The starting design is a nanobody that sits against a helical surface of FAD assembly factor SdhE, from a Gammaproteobacteria bacterium. All structures and outcomes described here come from computation, and none has been measured in the laboratory.

Target sequence: MAGTGSAGAAAEAQAGSPGGAGLDPEGRRLLWRCRRGMKELDVLLERFAREHLALASSEQRRTFDRFLDLPDPLLADYLLGQVTPPEPELARLACRISGRLPGGMI

Starting nanobody: QVQLVESGGGSVQAGGSLRLSCAASGKNVRLLSMGWFRQAPGKEREGVAALELFFENTYYADSVKGRFTVSLDNAKNTVYLQMNSLKPEDTALYYCAALSRPSTELLLSGAYDYWGQGTQVTVSA

Computed backbone of the complex, before any changes:
Amino acid sequence: MAGTGSAGAAAEAQAGSPGGAGLDPEGRRLLWRCRRGMKELDVLLERFAREHLALASSEQRRTFDRFLDLPDPLLADYLLGQVTPPEPELARLACRISGRLPGGMI
Amino acid sequence: QVQLVESGGGSVQAGGSLRLSCAASGKNVRLLSMGWFRQAPGKEREGVAALELFFENTYYADSVKGRFTVSLDNAKNTVYLQMNSLKPEDTALYYCAALSRPSTELLLSGAYDYWGQGTQVTVSA
């Protein structure tokens, strides 16, 4: 579950380029994949990618990549329709992308 | 507006332990990370530990690795700092901070949007 500390090295990028600007090429590719053409999905997926991908471990990024391989109707069911993915790692990811984070909208 | 309330500070002899708590409350703010900072008299505030809230990845200053542990209680919107093997040089005012915008520099104070009032930790020789 715990990620590597690789994301902590981007101080200079954070100072001048907030959001997705601190992402490496793999992170930027994942951000691009978040644009599904359905506004409600795009909002959730892009927000997650911009807010959290820079700090994700390689394993966490691979799990997100697999999630994005799902067809848009399934992504909508999992993120908007309260359907739970059968695979536990995807279920946890969908729950967190669609749900409130601790201290989020408090 | 986010309010951060630290507790758990106090006095302890070297080698002892303390656990700090930081409870977060407020409305309509997405928090992305929480961190612990400290400032000793005459010194600059320095990052101690941080926790990214989505994946729960943790980050520590080299001076505290192996001795301090940051953790999260999602149900209580509370972050803890467990401080073991305390040394006199750990004496400082400890602050909780929270971040609502993306950052990869979680131990830099300039990244943080919200700050608590601090809780004093005093470690006597």

Residues are numbered sequentially along each chain, not by an antibody convention. CDR2 forms the center of the interface. Its F54 and F55 both rest on target F48 and H52, its E56 forms a salt bridge with target R96, and its N57 hydrogen-bonds to the backbone of target L55. From CDR1, R30 pairs with target E51, while P102 and T104 of CDR3 lie against target E51, A54 and L55. Each trial alters the parent sequence, meaning the best design so far, and is compared with it.

## Trial 1: F54L

The change F54L is predicted to diminish binding greatly. In the parent sequence, the phenylalanine nestles among target F48, H52, L93, R96 and I97. With leucine, the nanobody cannot be placed reliably, which suggests that this version of the interface depends on the larger ring.

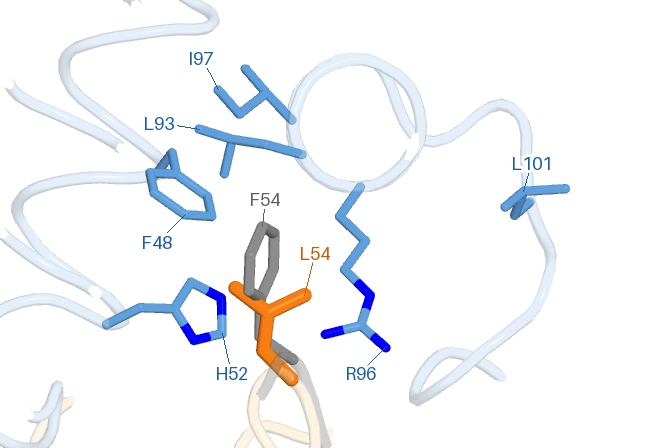
F54L beside target F48, H52, L93 and R96, with the old side chain gray, the new one orange and target residues blue. These views use one predicted model apiece and draw its polar contacts as dashes; a bond that most other predictions lack is treated as absent in the text.

## Trial 2: S33V and F54L

Combining S33V with F54L is computed to be strongly unfavorable. Binder S33, in CDR1, has no consistent contact with the target, and a valine there does not compensate for the change at position 54. The binding position is again uncertain.

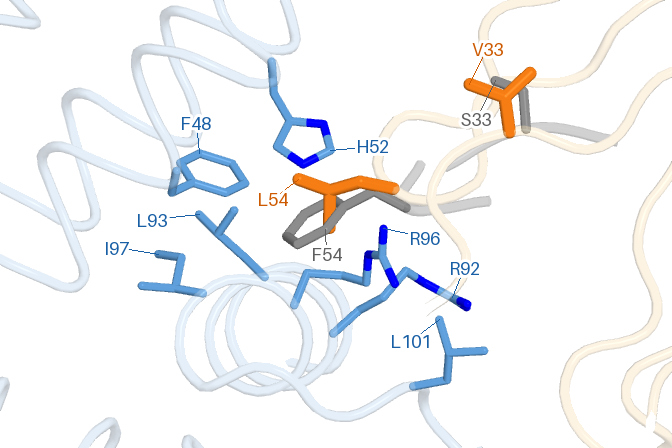
F54L and S33V, with target F48, H52, L93, R96 and I97.

## Trial 3: F55Y, N57D and S103F

Together, F55Y, N57D and S103F are predicted to diminish binding sharply, leaving no dependable model of the complex. Tyrosine adds a hydroxyl to a ring lying against target F48, H52, A56 and Q60. Aspartate cannot donate a hydrogen bond as asparagine can, and phenylalanine adds bulk where serine only grazes target L55. Any of these could be responsible.

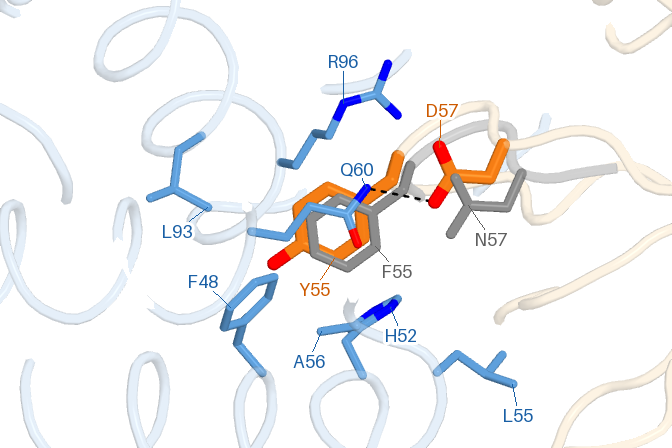
F55Y and N57D near target F48, H52, L55, A56 and Q60.

## Trial 4: F55L and S103K

The pair F55L and S103K is computed to be unfavorable. It removes an aromatic ring from beside target F48 and H52 and puts a long, charged side chain in CDR3 near target L55. The variant's placement is uncertain, and the two effects cannot be separated.

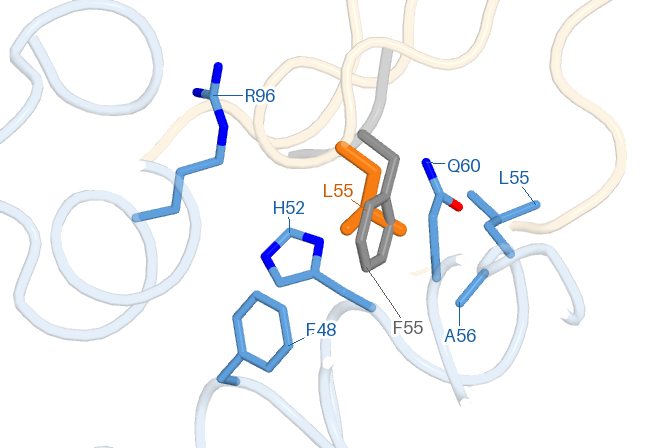
F55L, with target F48, H52, A56 and Q60.

## Trial 5: F55I, T104S and E105Q

Making F55I, T104S and E105Q at once is predicted to diminish binding severely. Isoleucine replaces a flat ring with a branched chain, and serine trims a methyl group from the residue touching target A54 and L55. Binder E105 has no regular partner, so lost packing is a plausible cause, though no reliable complex emerges to confirm it.

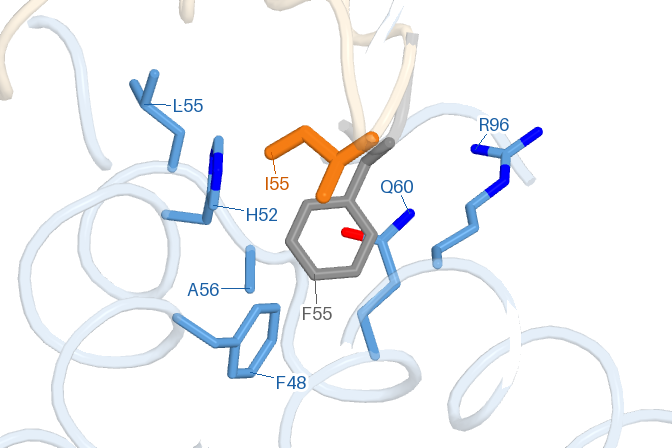
F55I overlaid on the parent pose, near target F48, H52, A56 and Q60.

## Trial 6: P102L

On its own, P102L in the binder is computed to be highly unfavorable. The proline lies against target E51, and the leucine variant finds no well-defined position. Because proline restricts the backbone, it may help shape CDR3 as well as supply a contact.

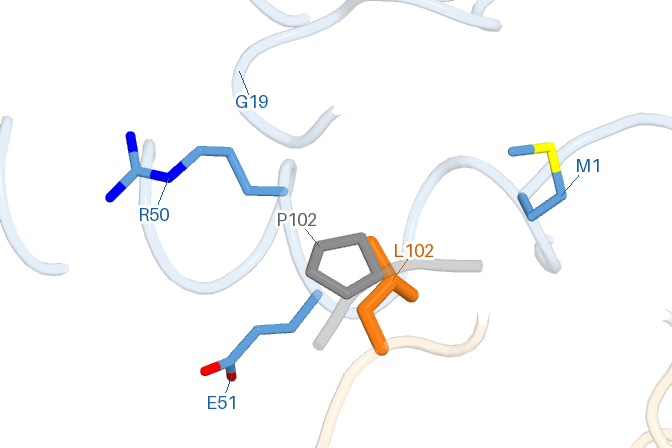
Binder P102L beside target R50 and E51.

## Trial 7: F55E

F55E is predicted to diminish binding greatly, and the modelled complex becomes unreliable. A carboxylate is probably a poor substitute for the ring against target F48 and A56, since burying a charge without a partner is costly.

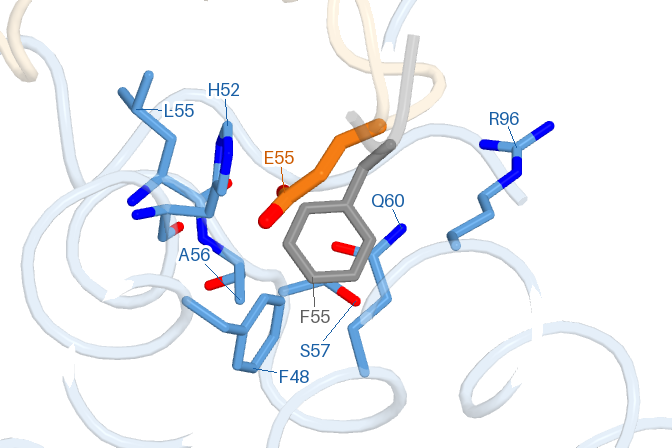
F55E overlaid on the parent pose, among target F48, H52, A56 and Q60.

## Trial 8: F55H and N57S

The combination of F55H and N57S is computed to be very unfavorable. Histidine keeps a ring but is smaller and more polar than phenylalanine, while serine may be too short to reach the backbone of target L55. Without a trustworthy structure, both explanations remain tentative.

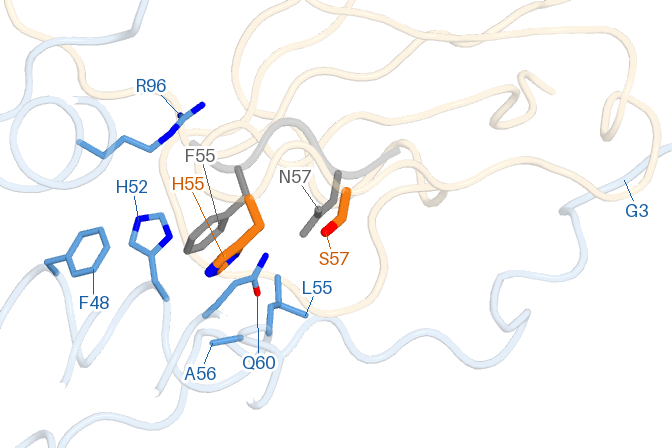
F55H and N57S, with target F48, H52, L55 and Q60.

## Trial 9: R30I

The single change R30I is predicted to diminish binding markedly. The arginine forms a salt bridge with target E51 but also lies against the like-charged target R47. Isoleucine removes both attraction and repulsion, and the nanobody loses its defined placement, suggesting that arginine's contacts outweigh the cost of its positive neighbor.

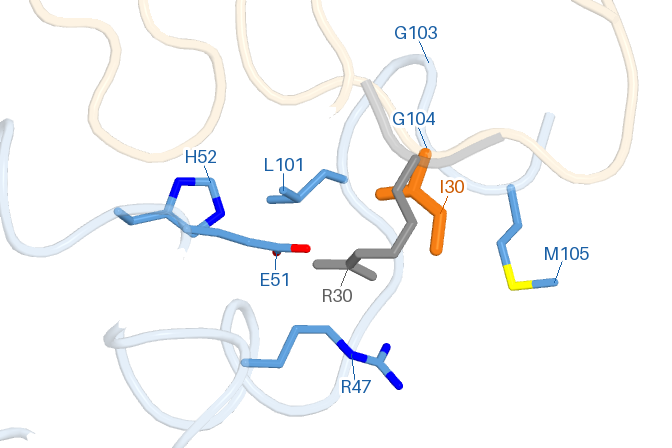
R30I overlaid on the parent pose, near target R47, E51 and H52.

## Trial 10: S33V, E52D and F55W

Introduced together, S33V, E52D and F55W are predicted to boost binding, and all three enter the parent sequence. Tryptophan keeps contact with target F48, A56 and Q60, extends to target L55 and L93, and hydrogen-bonds to the backbone of target H52. Binder D52 rests on target L55 as the glutamate did, and binder V33 just brushes it.

The nanobody shifts, giving up the packing of its R30 on target R47 and its L32 on target H52. The indole, with its broad face and NH donor, is an appealing explanation for the gain, but this trial does not isolate it.

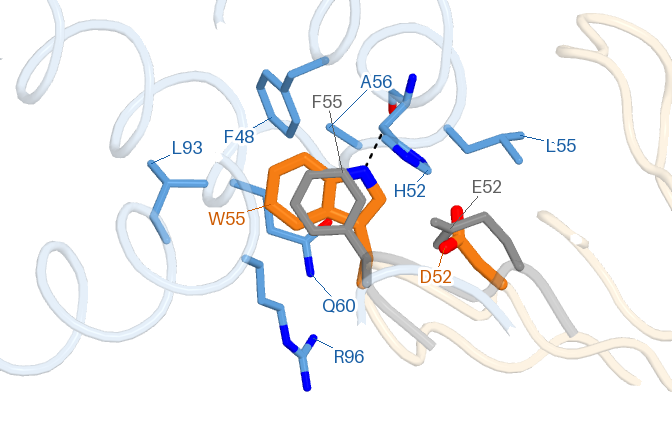
F55W and E52D, with target F48, H52, L55, A56, Q60 and L93.

## Trial 11: G26P and N57F

G26P with N57F is computed to be strongly unfavorable, giving no credible binding position. Binder N57 now hydrogen-bonds to target Q60 as well as the backbone of target L55, and a phenyl ring can do neither. Proline may also distort CDR1, where the flexible glycine lightly touches target I106.

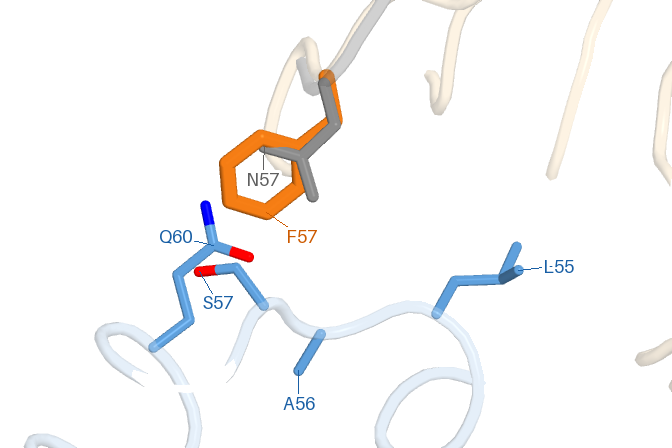
N57F overlaid on the parent pose, beside target L55, A56, S57 and Q60.

## Trial 12: D52W and Y59F

The changes D52W and Y59F are predicted to diminish binding sharply. Binder D52 sits against target L55, which binder Y59 only skims. Tryptophan may be too large for a site that accepts glutamate or aspartate, but the lost tyrosine hydroxyl could also matter, and the modelled complex is too uncertain to decide.

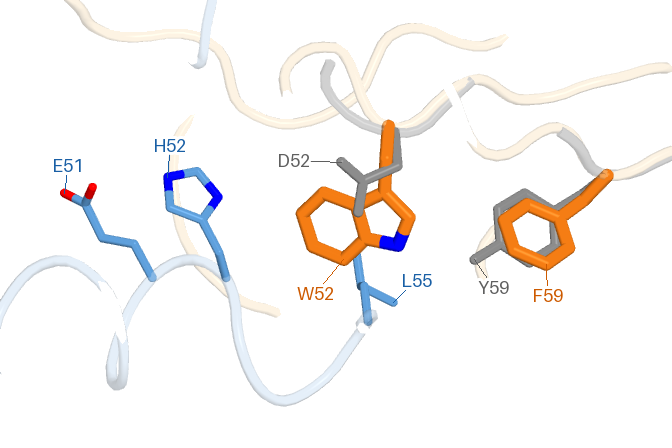
D52W and Y59F overlaid on the parent pose, with target E51, H52 and L55.

## Trial 13: L31R

L31R is computed to be roughly neutral and is not kept. The leucine lies against target M105 and I106 and shares a backbone hydrogen bond with M105, whereas arginine hardly reaches that residue. The nanobody shifts, and its V2, M34 and L53 also lose contacts with this C-terminal tail. These losses cost so little that the tail may be a secondary part of the interface.

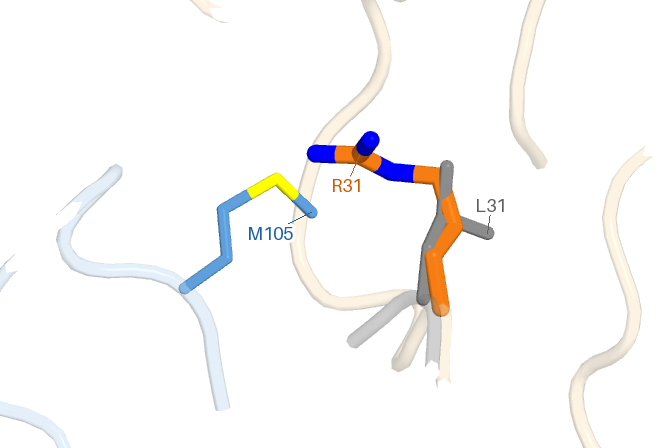
L31R near target M105, with the old binder laid onto the new pose.

## Trial 14: M34I and F54M

Pairing M34I with F54M is predicted to leave binding about the same, so the parent sequence stands. Binder I34 maintains the contact with target M105. Methionine at binder position 54 retains target F48, H52 and R96, loses L93, and adds a backbone hydrogen bond with target G103. Elsewhere, binder L32 leaves target E51. In this background, a ring at position 54 appears dispensable.

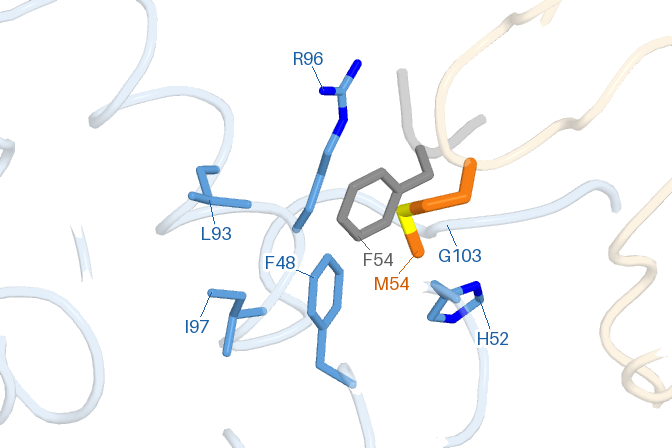
F54M among target F48, H52, L93, R96 and G103.

## Trial 15: M34V and F54L

M34V and F54L together are computed to be favorable, and both are carried forward. Leucine has the same partners as the methionine of trial 14, including the backbone hydrogen bonds with target R96 and G103, while valine scarcely meets target M105. Binder N77 gains a hydrogen bond to the backbone of target I106, although binder L32 loses target E51 and binder E56 loses its salt bridge with target R96.

The F54L change so damaging in trials 1 and 2 is thus part of an improvement here. The neighboring W55, which reaches target L93, may now supply packing that once required phenylalanine.

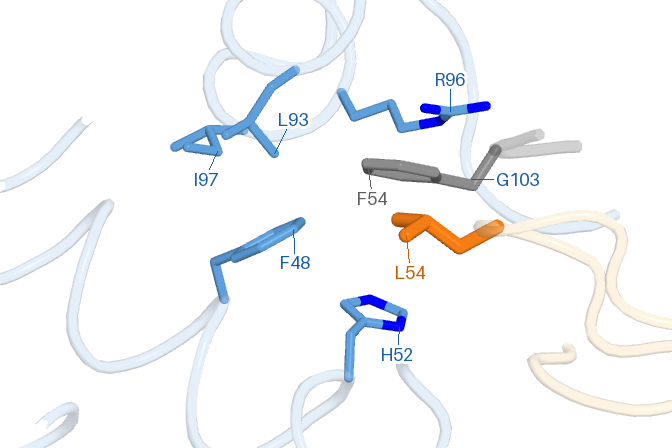
F54L among target F48, H52, L93, R96 and G103.

## Trial 16: V29Y, R30L and P102Y

The triple change V29Y, R30L and P102Y is predicted to diminish binding severely, with no reliable placement. Leucine cannot reproduce the arginine's salt bridge with target E51 or its hydrogen bond to target H52. Bulky tyrosines replace a proline resting on target E51 and a valine grazing the target's tail. The result agrees with trials 6 and 9, where replacing binder P102 or R30 alone is costly.

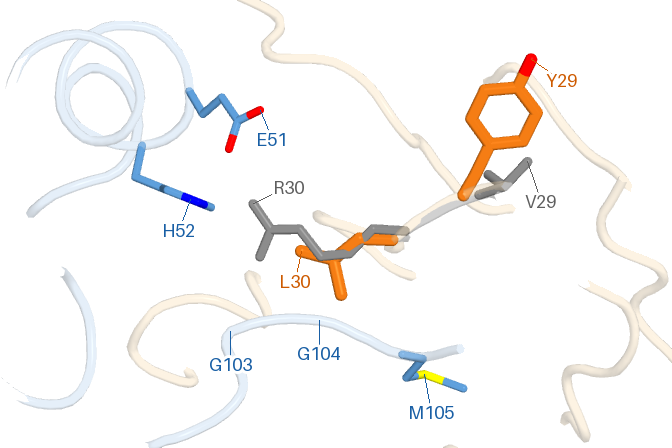
R30L and V29Y overlaid on the parent pose, near target E51, H52 and M105.

## Trial 17: L53M, S103D and L106K

As a set, L53M, S103D and L106K are computed to be unfavorable. Methionine keeps the leucine's contact with target G104 but loses M105, and neither new charge in CDR3 finds a lasting partner. Binder L31 loses its backbone hydrogen bond with target M105, while binder L54 loses its hydrogen bond to target R96 and its packing on target G103. This loosening may explain the result, though no single change can be blamed.

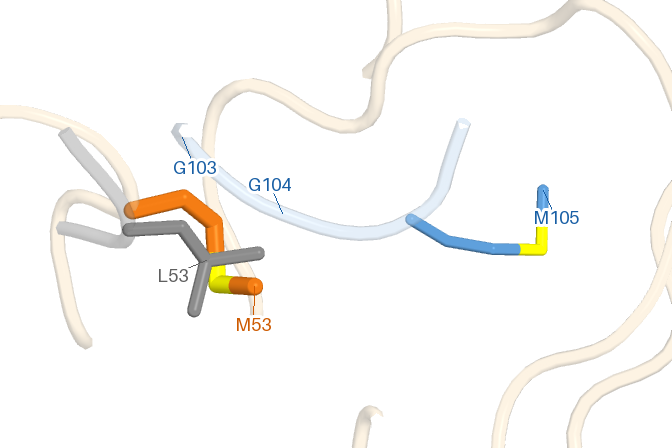
L53M beside target G103, G104 and M105.

## Trial 18: L107F

L107F is predicted to boost binding and joins the parent sequence. The leucine, in CDR3, touches target L55, yet the phenylalanine makes no persistent contact with the target. Instead the nanobody shifts, bringing its T104 onto target A54 and its L106 onto target L55. The benefit therefore seems indirect, perhaps arising from how the ring positions the loop.

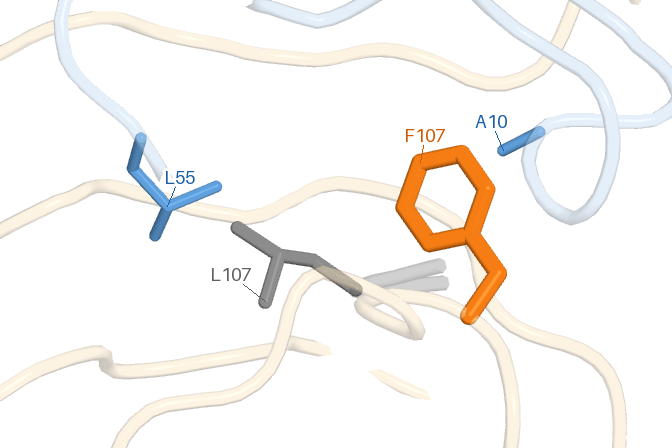
L107F, with target A10 and L55.

## Trial 19: L54F

The reversion L54F is computed to be unfavorable, so leucine stays. Phenylalanine regains target L93, and the salt bridge between binder E56 and target R96 returns, but packing on target G103 is lost. The contacts alone do not clearly explain the outcome. This single change does show that the predicted preference at position 54 has reversed since trial 1.

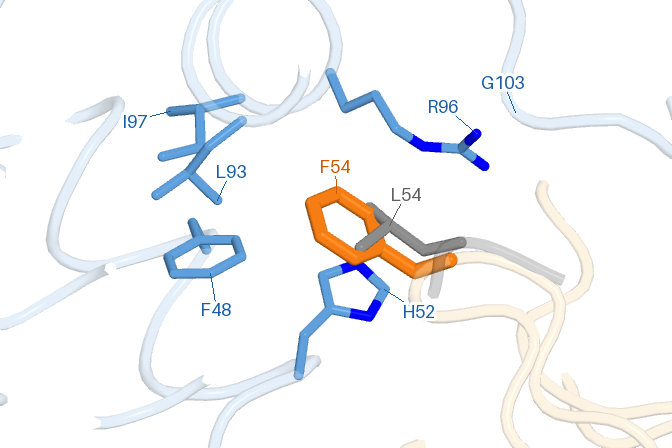
L54F among target F48, H52, L93, R96 and G103.

## The resulting design

The best design is that of trial 18, which carries S33V, M34V, E52D, F54L, F55W and L107F. Its interface is modelled with confidence, and it is predicted to bind far better than the starting nanobody.

Final sequence: QVQLVESGGGSVQAGGSLRLSCAASGKNVRLLVVGWFRQAPGKEREGVAALDLLWENTYYADSVKGRFTVSLDNAKNTVYLQMNSLKPEDTALYYCAALSRPSTELFLSGAYDYWGQGTQVTVSA

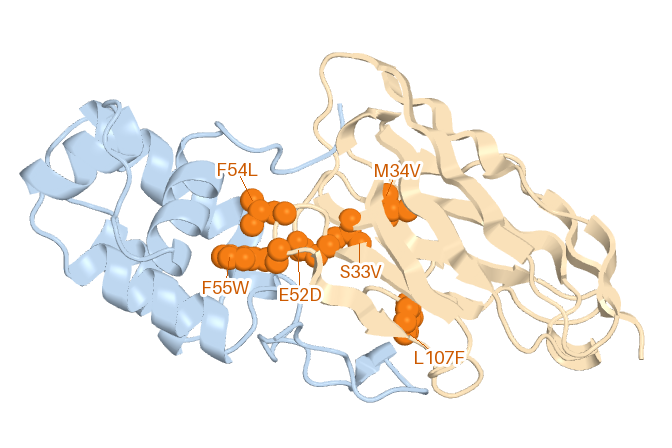
The whole final complex, with the target pale blue, the binder pale orange and side chains that differ from the start as orange spheres.

The predictions favor a binder that covers target F48, H52 and L93 with hydrophobic side chains from CDR2. The best combination found is tryptophan at binder position 55, offering broad packing and a hydrogen bond, beside leucine at 54. That leucine depends on its surroundings, since the starting background prefers phenylalanine. Around this core, the predictions favor keeping binder R30 for target E51 and H52, binder P102 against target E51, and binder N57 for hydrogen bonds to target L55 and Q60, although N57 is never changed alone. Phenylalanine at binder position 107 appears to help CDR3 settle on target A54 and L55, while some contacts with the target's tail seem expendable.

The predictions disfavor a negative charge at binder position 55, an aliphatic residue in place of R30, and a bulky one in place of the proline at 102. Combinations that put leucine, isoleucine, histidine or tyrosine at 55, tryptophan at 52, or new charges at 103 and 106 also fare poorly, though their individual effects remain unresolved.